# Designing an antibody Fv against ribosomal RNA large subunit methyltransferase H

The target is bacterial ribosomal RNA large subunit methyltransferase H: MIKIICLGKIKEKYLVDLMDDYRKRISKYHKIEIIELKDEENLESEASNILKYIDLRDYVIACAIEGESLDSPSLAKRIDEIFIQSGTISFIIGSSQGLSQKIKTRANMLLSFSKLTMPHGLFRGVLLEQIYRSFKINNNENYHK

The starting Fv, numbered sequentially along each chain, is: VH: EVQLVQSGAEVKKPGESLKISCKGSGYIFTDYIIHWVRQAPGQRLEWMGSISAITDVPAYNQKFKDRFVFSLDTSVSTAYLQISSLKAEDTAVYYCARQISSYLDYWGQGTTVTVSS VL: DIQMTQSPSSVSASVGDRVTITCSASQGGSNPINWYQQKPGKAPKLLIYHGSNLQSGVPSRFSGSGSGTDFTLTISSLQPEDFATYYCQYMAPGFSTFGGGTKLEIK

Predicted structure:
Amino acid sequence: MIKIICLGKIKEKYLVDLMDDYRKRISKYHKIEIIELKDEENLESEASNILKYIDLRDYVIACAIEGESLDSPSLAKRIDEIFIQSGTISFIIGSSQGLSQKIKTRANMLLSFSKLTMPHGLFRGVLLEQIYRSFKINNNENYHK
Amino acid sequence: EVQLVQSGAEVKKPGESLKISCKGSGYIFTDYIIHWVRQAPGQRLEWMGSISAITDVPAYNQKFKDRFVFSLDTSVSTAYLQISSLKAEDTAVYYCARQISSYLDYWGQGTTVTVSS
Amino acid sequence: DIQMTQSPSSVSASVGDRVTITCSASQGGSNPINWYQQKPGKAPKLLIYHGSNLQSGVPSRFSGSGSGTDFTLTISSLQPEDFATYYCQYMAPGFSTFGGGTKLEIK
């Protein structure tokens, strides 16, 4: 099981379509669920809501700029290693205000894609593409060059 | 600066109880998880368990489930380890440590406990 | 449950030497391991988290590598302050375990 827990709705149709495309591609390899939570005024309320969707045994990857930077083969390897012992990976994407420390503490790892700031809808697309790419790599399928 | 300050050394007799404190400062205590680690003289580190200051939920190593109790007082940013019915084999240094992201980044100075007849 | 086997149990080395300490897990884990340094009478200090990430303030002569079940801590050029005991640690939600330790002594 892969959970994508994110904050706020995407307005742009092309981003919704992009995310839906990669979600469908990933679903051929693993069950995936996207959980869109409401933006809150503060990080504490957001953390409380996020924690409700995280089971005790979930492997939690929080997306944060200060997290580990991995190339695509390394991320794929890490996902494979996680699934040896954990049935569920929960990826957490924060709001424009970031993630609370409570979420970072619960996380099993912090993952950084870039030090660059980008729109949250685009970031969700990048995350889904990299998850899909990881499955292509781990199944020795032609996609990653 | 992040610090974990533990209560002082204790000398006890078998059958007594004790309570070790671990006070956190320099950070928001309720955002983290506290672990307890034991080290008997000349021995390896031994994980006893943890308690989340986020959720107030403990997790115990099965070996330590019966006589060892973890608790918190978040109003004073303090974690506690209570040991009941002390045995000579409980003689050790007891450490608290703060967890972030599945590693322990700051440790208390340790509390030496001696249990002897 | 995962058990960590750490080797060697002790090693004698000289200042300037390269030292490698290994840690083997009884089965593959969800995370790479952490490494700690402990000097006599002191609390452990974090060196490496998640297999290869250097903790802030730790000298770059320390490095970690490995994956799956086999992990190493390497000290590229020993300094006098590096003589200590080193522990590996596996950590998952609600569970952790330490290796048996490796005592690094001056030759």
């Amino acid at each position: 099981m892969i959970k994508i827990i994110c904050l706020g709705k995407i307005k742009e149709k092309y981003l919704v379509d992009l995310m839906d495309d990669y979600r469908k591609r990933i679903s051929k390899y693993h069950k995936i669920e996207i959980i869109e939570l409401k933006d809150e005024e503060n990080l504490e309320s957001e953390a409380s809501n996020i924690l409700k969707y995280i089971d005790l045994r979930d492997y939690v990857i929080a997306c944060a700029i200060e997290g580990e930077s991995l190339d695509s083969p390394s991320l794929a390897k890490r996902i494979d290693e996680i699934f040896i012992q954990s049935g569920t990976i929960s990826f957490i994407i924060g709001s424009s205000q970031g993630l609370s420390q409570k979420i970072k503490t619960r996380a099993n790892m912090l993952l950084s894609f870039s030090k660059l700031t980008m729109p949250h809808g685009l970031f969700r697309g990048v995350l889904l593409e990299q998850i899909y790419r990881s499955f292509k790599i781990n199944n020795n399928e032609n996609y990653h060059k | 600066e992040v610090q974990l300050v533990q209560s002082g050394a204790e000398v006890k007799k078998p059958g007594e109880s004790l309570k070790i404190s671990c006070k956190g400062s320099g950070y928001i205590f309720t955002d983290y998880i506290i672990h307890w680690v034991r080290q008997a003289p000349g021995q390896r580190l031994e994980w006893m368990g943890s308690i989340s200051a986020i959720t107030d939920v403990p997790a115990y190593n099965q070996k330590f489930k019966d006589r060892f109790v973890f608790s918190l007082d978040t109003s004073v940013s303090t974690a506690y380890l209570q040991i009941s019915s002390l045995k000579a084999e409980d003689t050790a240094v007891y450490y608290c440590a703060r967890q972030i992201s599945s590693y322990l980044d700051y440790w208390g100075q340790g509390t030496t406990v001696t249990v002897s007849s | 449950d995962i058990q960590m086997t750490q080797s060697p149990s002790s090693v004698s080395a000289s200042v300037g030497d390269r030292v490698t300490i290994t840690c083997s897990a009884s089965q593959g884990g969800s995370n790479p391991i952490n490494w700690y340094q402990q000097k006599p009478g002191k609390a452990p200090k974090l060196l490496i988290y998640h297999g290869s990430n250097l903790q802030s303030g730790v000298p770059s002569r320390f490095s970690g590598s490995g994956s799956g079940t086999d992990f190493t801590l390497t000290i590229s050029s020993l300094q006098p302050e590096d003589f200590a005991t080193y522990y590996c640690q596996y950590m998952a939600p609600g569970f952790s375990t330490f290796g048996g330790g490796t005592k690094l002594e001056i030759k």

Every structure and outcome here is computed rather than measured, with each effect drawn from a comparison of predicted interfaces.

## Heavy-chain isoleucine 54 to arginine

How would this substitution change the binder's engagement with the target?

Prediction: It weakens engagement greatly. Heavy-chain Ile54, in CDR-H2, rests against target Lys102 and Thr105, whereas the mutant has no reliable placement. Arginine brings positive charge close to that lysine, so repulsion is a plausible cause.

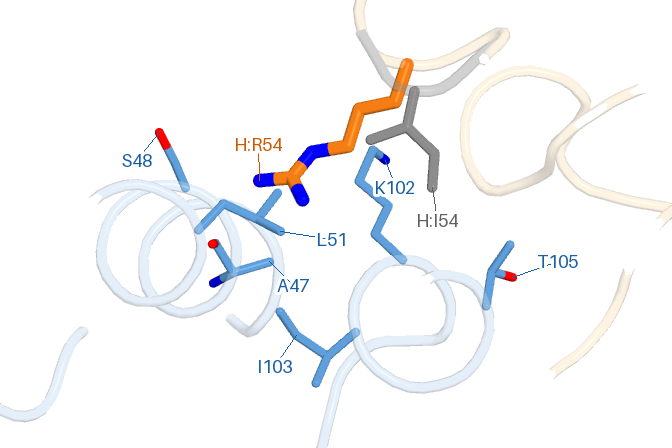
Heavy-chain isoleucine 54 (gray) to arginine (orange), overlaid on the earlier pose, with target residues including Leu51, Lys102 and Thr105 (blue). The close-ups each come from a single predicted structure, whose polar contacts are dashed; the text follows the consensus of the predictions, so the two can differ.

## Heavy-chain isoleucine 54 to glycine; light-chain serine 30 to arginine

Pick the word for this mutant's binding: stronger or weaker?

Prediction: Much weaker. No dependable complex emerges. Glycine removes the side chain that meets target Lys102 and Thr105, while arginine may crowd target Tyr59 and Ile82, where the small serine fits. Either could be responsible.

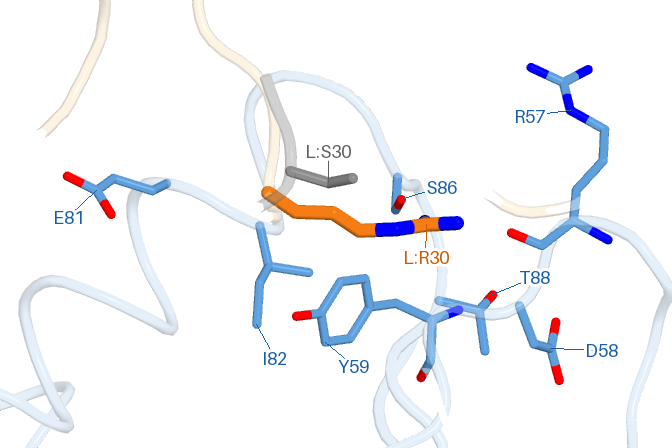
Light-chain serine 30 to arginine, overlaid on the earlier pose near target Tyr59, Glu81 and Ile82.

## Heavy-chain threonine 30 to leucine, tyrosine 32 to asparagine and serine 101 to tyrosine; light-chain glycine 29 to lysine

Give a verdict on these substitutions: tighter, looser or the same binding?

Prediction: Far looser. Heavy-chain Tyr32 lies against target Gln101, while the other three original residues only graze the target. The mutant cannot be placed with confidence. Losing one aromatic ring and crowding another into CDR-H3 might both contribute.

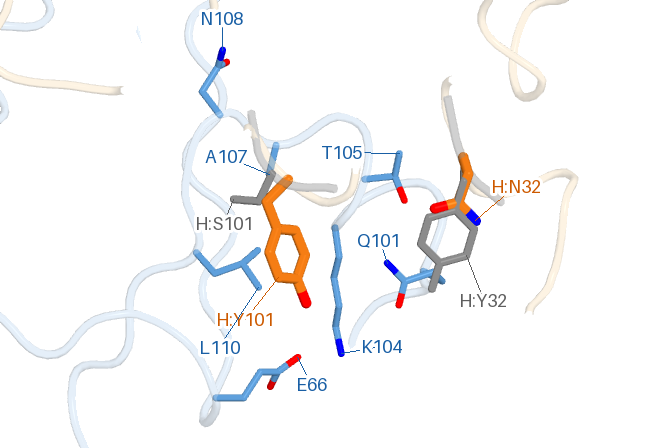
Heavy-chain serine 101 to tyrosine and tyrosine 32 to asparagine, overlaid on the earlier pose near target Gln101, Thr105 and Leu110.

## Heavy-chain isoleucine 100 to leucine and serine 102 to histidine; light-chain serine 30 to glutamate and asparagine 53 to aspartate

Would these substitutions hurt how the binder sticks to the target?

Prediction: Yes, badly. Heavy-chain Ser102 hydrogen-bonds to target Asn108, and light-chain Ser30 nestles against target Tyr59 and Ile82. Larger side chains may fit neither spot, but the mutant's position is too uncertain to tell.

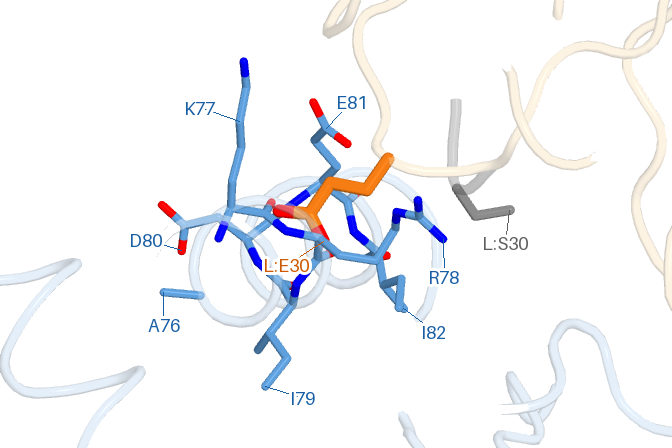
Light-chain serine 30 to glutamate, overlaid on the earlier pose near target Arg78, Glu81 and Ile82.

## Heavy-chain glutamine 99 to lysine and serine 101 to threonine

Does this CDR-H3 pair improve binding to the target?

Prediction: Yes. Both original residues only skim the surface. Heavy-chain Lys99 now hydrogen-bonds to the backbone of target Thr105, and heavy-chain Thr101, one methyl group larger than serine, meets the hydrophobic target Leu110. Together these gains seem to outweigh the lost hydrogen bond between heavy-chain Ser102 and target Asn108. Both substitutions carry forward in the best design so far.

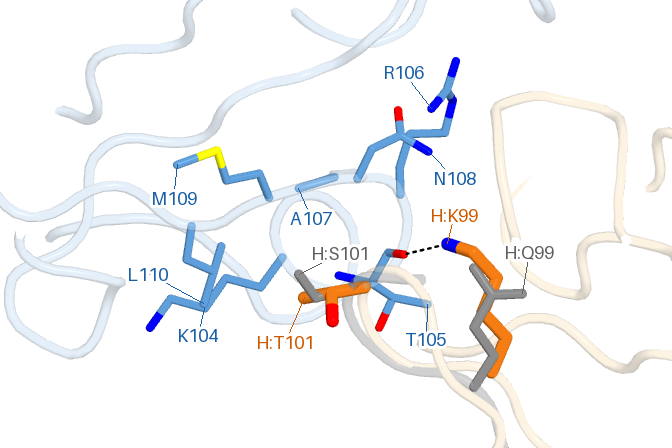
Heavy-chain serine 101 to threonine and glutamine 99 to lysine, with target Thr105, Asn108 and Leu110.

## Heavy-chain tyrosine 32 to histidine and threonine 55 to methionine

Relative to the best design so far, would this pair raise or lower binding?

Prediction: Lower it sharply, most likely. Heavy-chain Tyr32 now covers target Gln101 and Thr105, while heavy-chain Thr55 merely brushes target Leu51. The mutant finds no convincing pose. Histidine's smaller, more polar ring may replace tyrosine poorly, though methionine could share the blame.

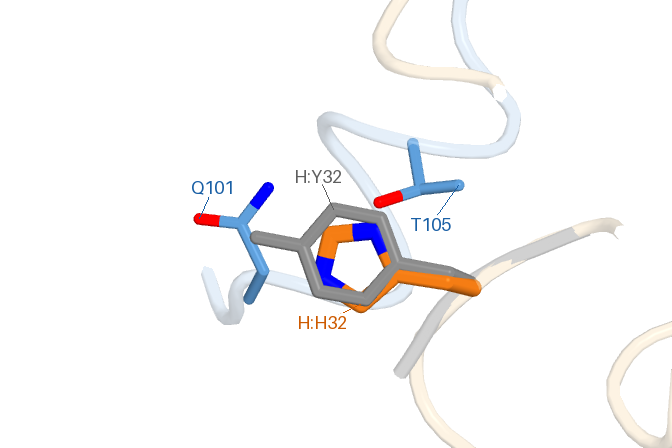
Heavy-chain tyrosine 32 to histidine, with target Gln101 and Thr105.

## Heavy-chain tyrosine 32 to aspartate, isoleucine 100 to aspartate and threonine 101 to leucine; light-chain proline 32 to alanine

How would these substitutions change engagement?

Prediction: They weaken it greatly. The tyrosine's contacts with target Gln101 and Thr105, the threonine's with target Leu110 and the proline's with target Arg78 are all at stake, and no trustworthy pose remains. Burying two aspartates near a neutral glutamine could also be costly.

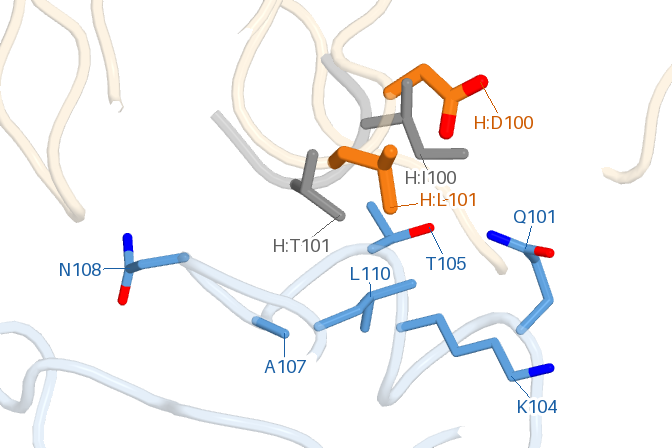
Heavy-chain threonine 101 to leucine and isoleucine 100 to aspartate, overlaid on the earlier pose near target Gln101, Thr105 and Leu110.

## Heavy-chain threonine 55 to isoleucine

Is binding stronger or weaker with isoleucine here?

Prediction: Weaker. Threonine lightly touches target Leu51, and isoleucine adds only a glancing contact with target Leu56. These contacts do not explain the decline.

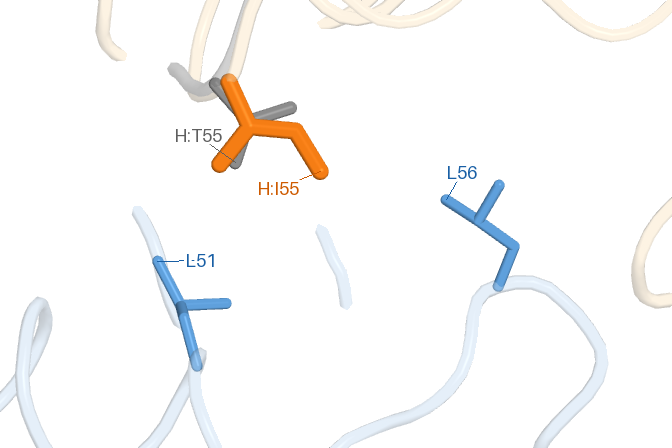
Heavy-chain threonine 55 to isoleucine, with target Leu51 and Leu56.

## Heavy-chain tyrosine 32 to histidine and threonine 101 to aspartate; light-chain glycine 29 to tyrosine and proline 32 to tryptophan

What is the verdict on this mutant: tighter, looser or the same?

Prediction: Far looser. Its placement is unresolved. Aspartate puts a charge where threonine meets target Leu110, and two bulky rings enter CDR-L1 near target Arg78, Glu81 and Gln85. These changes, or the loss of heavy-chain Tyr32, could each upset the fit.

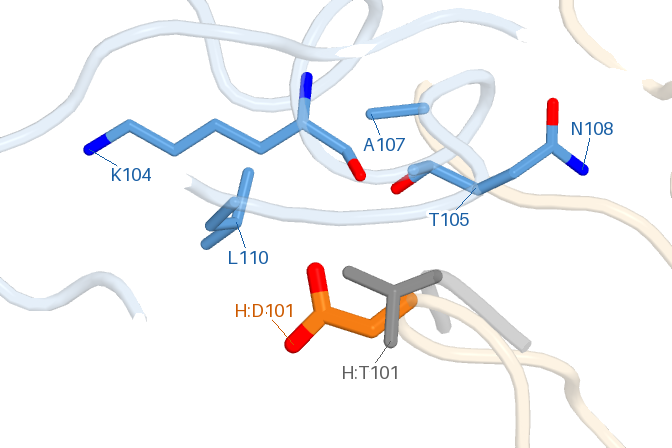
Heavy-chain threonine 101 to aspartate, overlaid on the earlier pose near target Lys104, Asn108 and Leu110.

## Heavy-chain threonine 55 to isoleucine, valine 57 to lysine and lysine 99 to glutamate; light-chain proline 32 to methionine

Would this combination hurt how the binder sticks?

Prediction: No, it should actually help. Where proline leans on target Arg78, the longer, flexible light-chain Met32 reaches target Tyr59 and Asn108, and methionine generally sits well against aromatic rings. Heavy-chain Glu99 gives up lysine's hydrogen bond, but heavy-chain Thr101 gains hydrogen bonds to the backbone of target Lys104 and Thr105, plus contact with target Ala107.

Heavy-chain Ile55 and Lys57 make no consistent contact. Heavy-chain Tyr32 leaves target Thr105, light-chain Ser30 leaves target Ile82, and light-chain Asn31 loses its hydrogen bond to target Tyr59. No single substitution can take the credit, and all four carry forward, including the isoleucine that is unfavorable alone.

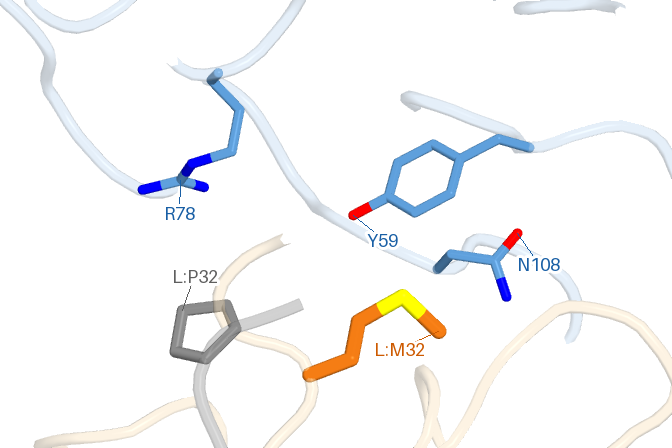
Light-chain proline 32 to methionine, with target Tyr59, Arg78 and Asn108.

## Heavy-chain tyrosine 32 to arginine; light-chain asparagine 31 to threonine

Does this pair improve binding?

Prediction: No, it makes binding much worse. The tyrosine lies against target Gln101 and the asparagine against target Arg78. The mutant adopts a different pose, with arginine just grazing target Leu56 and threonine skimming target Glu66 and Leu110. One or both original residues probably help orient the Fv.

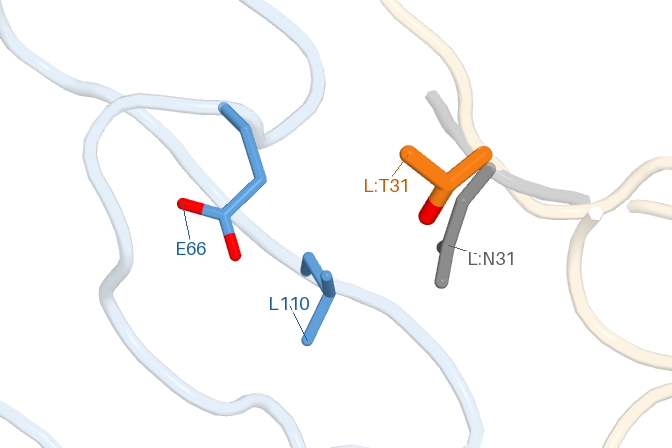
Light-chain asparagine 31 to threonine, with the earlier binder overlaid on the new pose near target Glu66 and Leu110.

## Light-chain alanine 92 to glycine

Compared with the best design so far, would glycine here raise or lower binding?

Prediction: Raise it, most likely. This CDR-L3 alanine has no lasting target contact, and glycine only brushes target Asn108. The gains appear elsewhere: heavy-chain Ala59 meets target Leu56, and light-chain Gln27 meets target Ile84. Removing a methyl group and freeing the backbone may let the Fv settle more closely. The glycine carries forward.

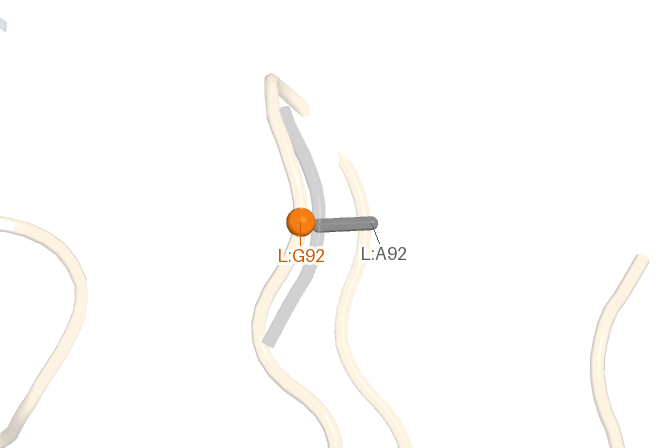
Light-chain alanine 92 to glycine, with no target residue near enough to draw.

## Light-chain glycine 92 to serine

How would serine at the same position change engagement?

Prediction: It weakens engagement. Serine adds a faint touch on target Gln85 to that on Asn108, but light-chain Gln27 loses target Ile84. With both alanine and serine trailing glycine, even a small side chain appears to interfere.

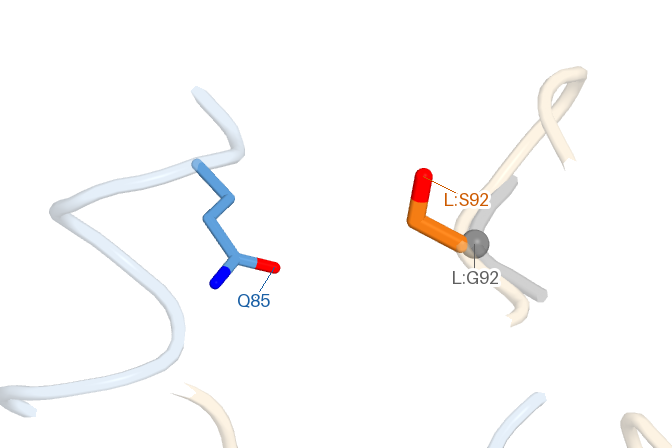
Light-chain glycine 92 to serine, with target Gln85.

## Heavy-chain isoleucine 55 to glutamine and glutamate 99 to serine; light-chain asparagine 31 to serine and glycine 94 to tyrosine

Which word fits this mutant's binding: stronger or weaker?

Prediction: Much weaker. By now heavy-chain Ile55 rests on target Leu56 and Arg106, and light-chain Asn31 on target Arg78. Polar glutamine and shorter serine may forfeit those contacts, while tyrosine may crowd target Leu56 and Arg57. Without a credible pose, the cause stays open.

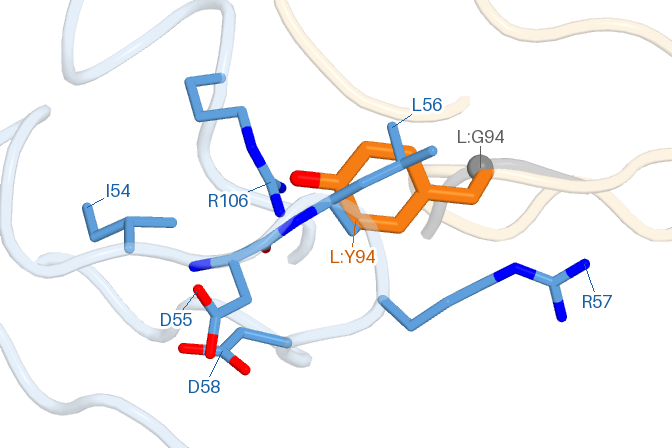
Light-chain glycine 94 to tyrosine, overlaid on the earlier pose near target Leu56, Arg57 and Asp58.

## Heavy-chain threonine 101 to glutamine; light-chain glycine 94 to leucine

Give a verdict on this pair: tighter, looser or the same?

Prediction: Looser. Glutamine keeps the backbone hydrogen bond with target Thr105 but loses the one to Lys104, and trades target Ala107, Asn108 and Met109 for Leu110. Leucine presses on target Leu56 and Arg57, which glycine hardly reaches, and light-chain Asn31 gains a hydrogen bond to target Glu81. Contacts lost elsewhere, with target Leu56, Asp58 and Ile84, may help outweigh these gains.

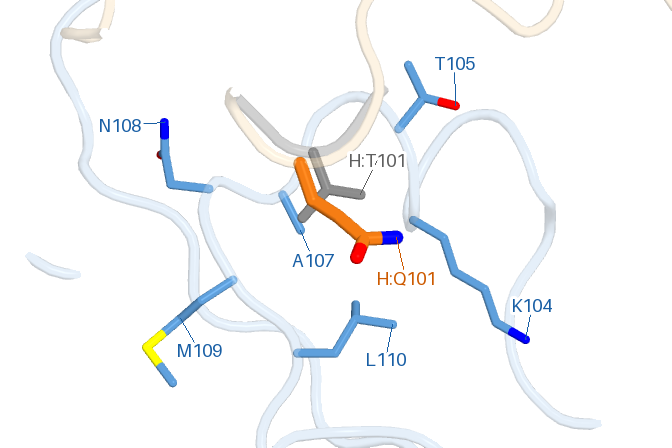
Heavy-chain threonine 101 to glutamine, with target Lys104, Thr105 and Ala107 through Leu110.

## Light-chain glycine 94 to leucine

Would the leucine alone hurt binding?

Prediction: Yes, it is expected to hurt. It again lies against target Leu56 and Arg57, but heavy-chain Ala59 loses target Leu56 and light-chain Pro93 loses target Asn108. The added bulk seems to win its contacts at the expense of others.

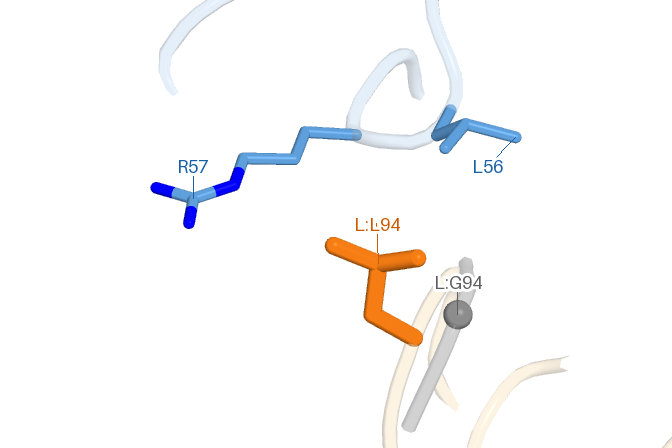
Light-chain glycine 94 to leucine, with target Leu56 and Arg57.

## Heavy-chain isoleucine 54 to phenylalanine

Does an aromatic ring here improve binding?

Prediction: No, it is roughly neutral. Both side chains cover target Leu51, Lys102 and Thr105, though in the mutant heavy-chain Ile55 loses target Leu56. Tolerance of phenylalanine suggests that arginine's difficulty here is charge more than size. Isoleucine stays.

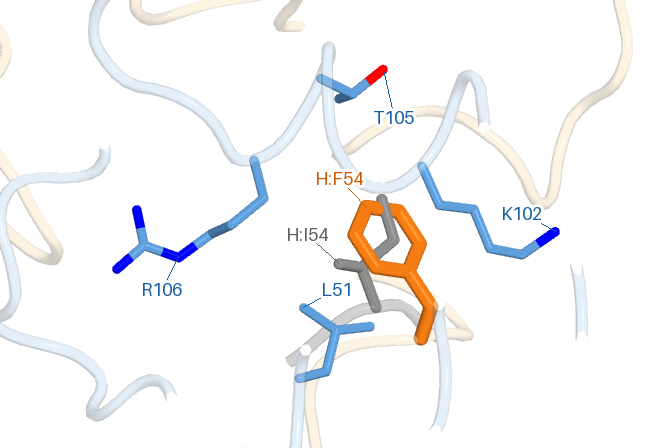
Heavy-chain isoleucine 54 to phenylalanine, with target Leu51, Lys102, Thr105 and Arg106.

## What this target wants from a binder

The best design overall changes heavy-chain threonine 55 to isoleucine, valine 57 to lysine, glutamine 99 to glutamate and serine 101 to threonine, plus light-chain proline 32 to methionine and alanine 92 to glycine. It is predicted to bind far better than the start, with a confidently modelled interface.

Its sequence is: VH: EVQLVQSGAEVKKPGESLKISCKGSGYIFTDYIIHWVRQAPGQRLEWMGSISAIIDKPAYNQKFKDRFVFSLDTSVSTAYLQISSLKAEDTAVYYCAREITSYLDYWGQGTTVTVSS VL: DIQMTQSPSSVSASVGDRVTITCSASQGGSNMINWYQQKPGKAPKLLIYHGSNLQSGVPSRFSGSGSGTDFTLTISSLQPEDFATYYCQYMGPGFSTFGGGTKLEIK

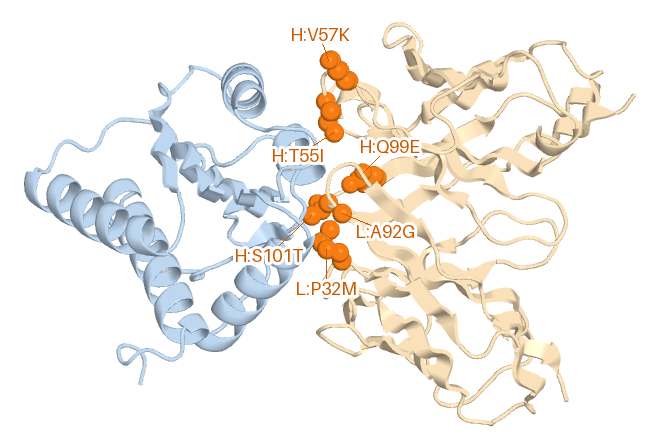
The final complex, with the target pale blue, the binder pale orange and side chains that differ from the start as orange spheres.

The predictions favor a heavy chain that grips the target from Gln101 to Met109. Heavy-chain Asp31 forms a salt bridge with target Lys102, while heavy-chain Tyr32, Ile33 and a hydrophobic residue at 54 gather around target Thr105. The small, hydroxyl-bearing heavy-chain Thr101 and Ser102 hydrogen-bond to the target backbone and target Asn108, respectively.

In the light chain, they favor glycine at 92 and 94, in a design where nonpolar Met32 and Pro93 cover target Tyr59 and Asn108. Light-chain Gln27 and Gly28 add hydrogen bonds to target Gln85.

They disfavor arginine at heavy-chain 54 and added bulk at either CDR-L3 glycine. Every mutant that replaces heavy-chain Tyr32, or puts a larger or charged residue in place of threonine or serine at heavy-chain 101, also fares worse, apart from the step from serine to threonine itself. Those substitutions always come with others, so that warning is less certain.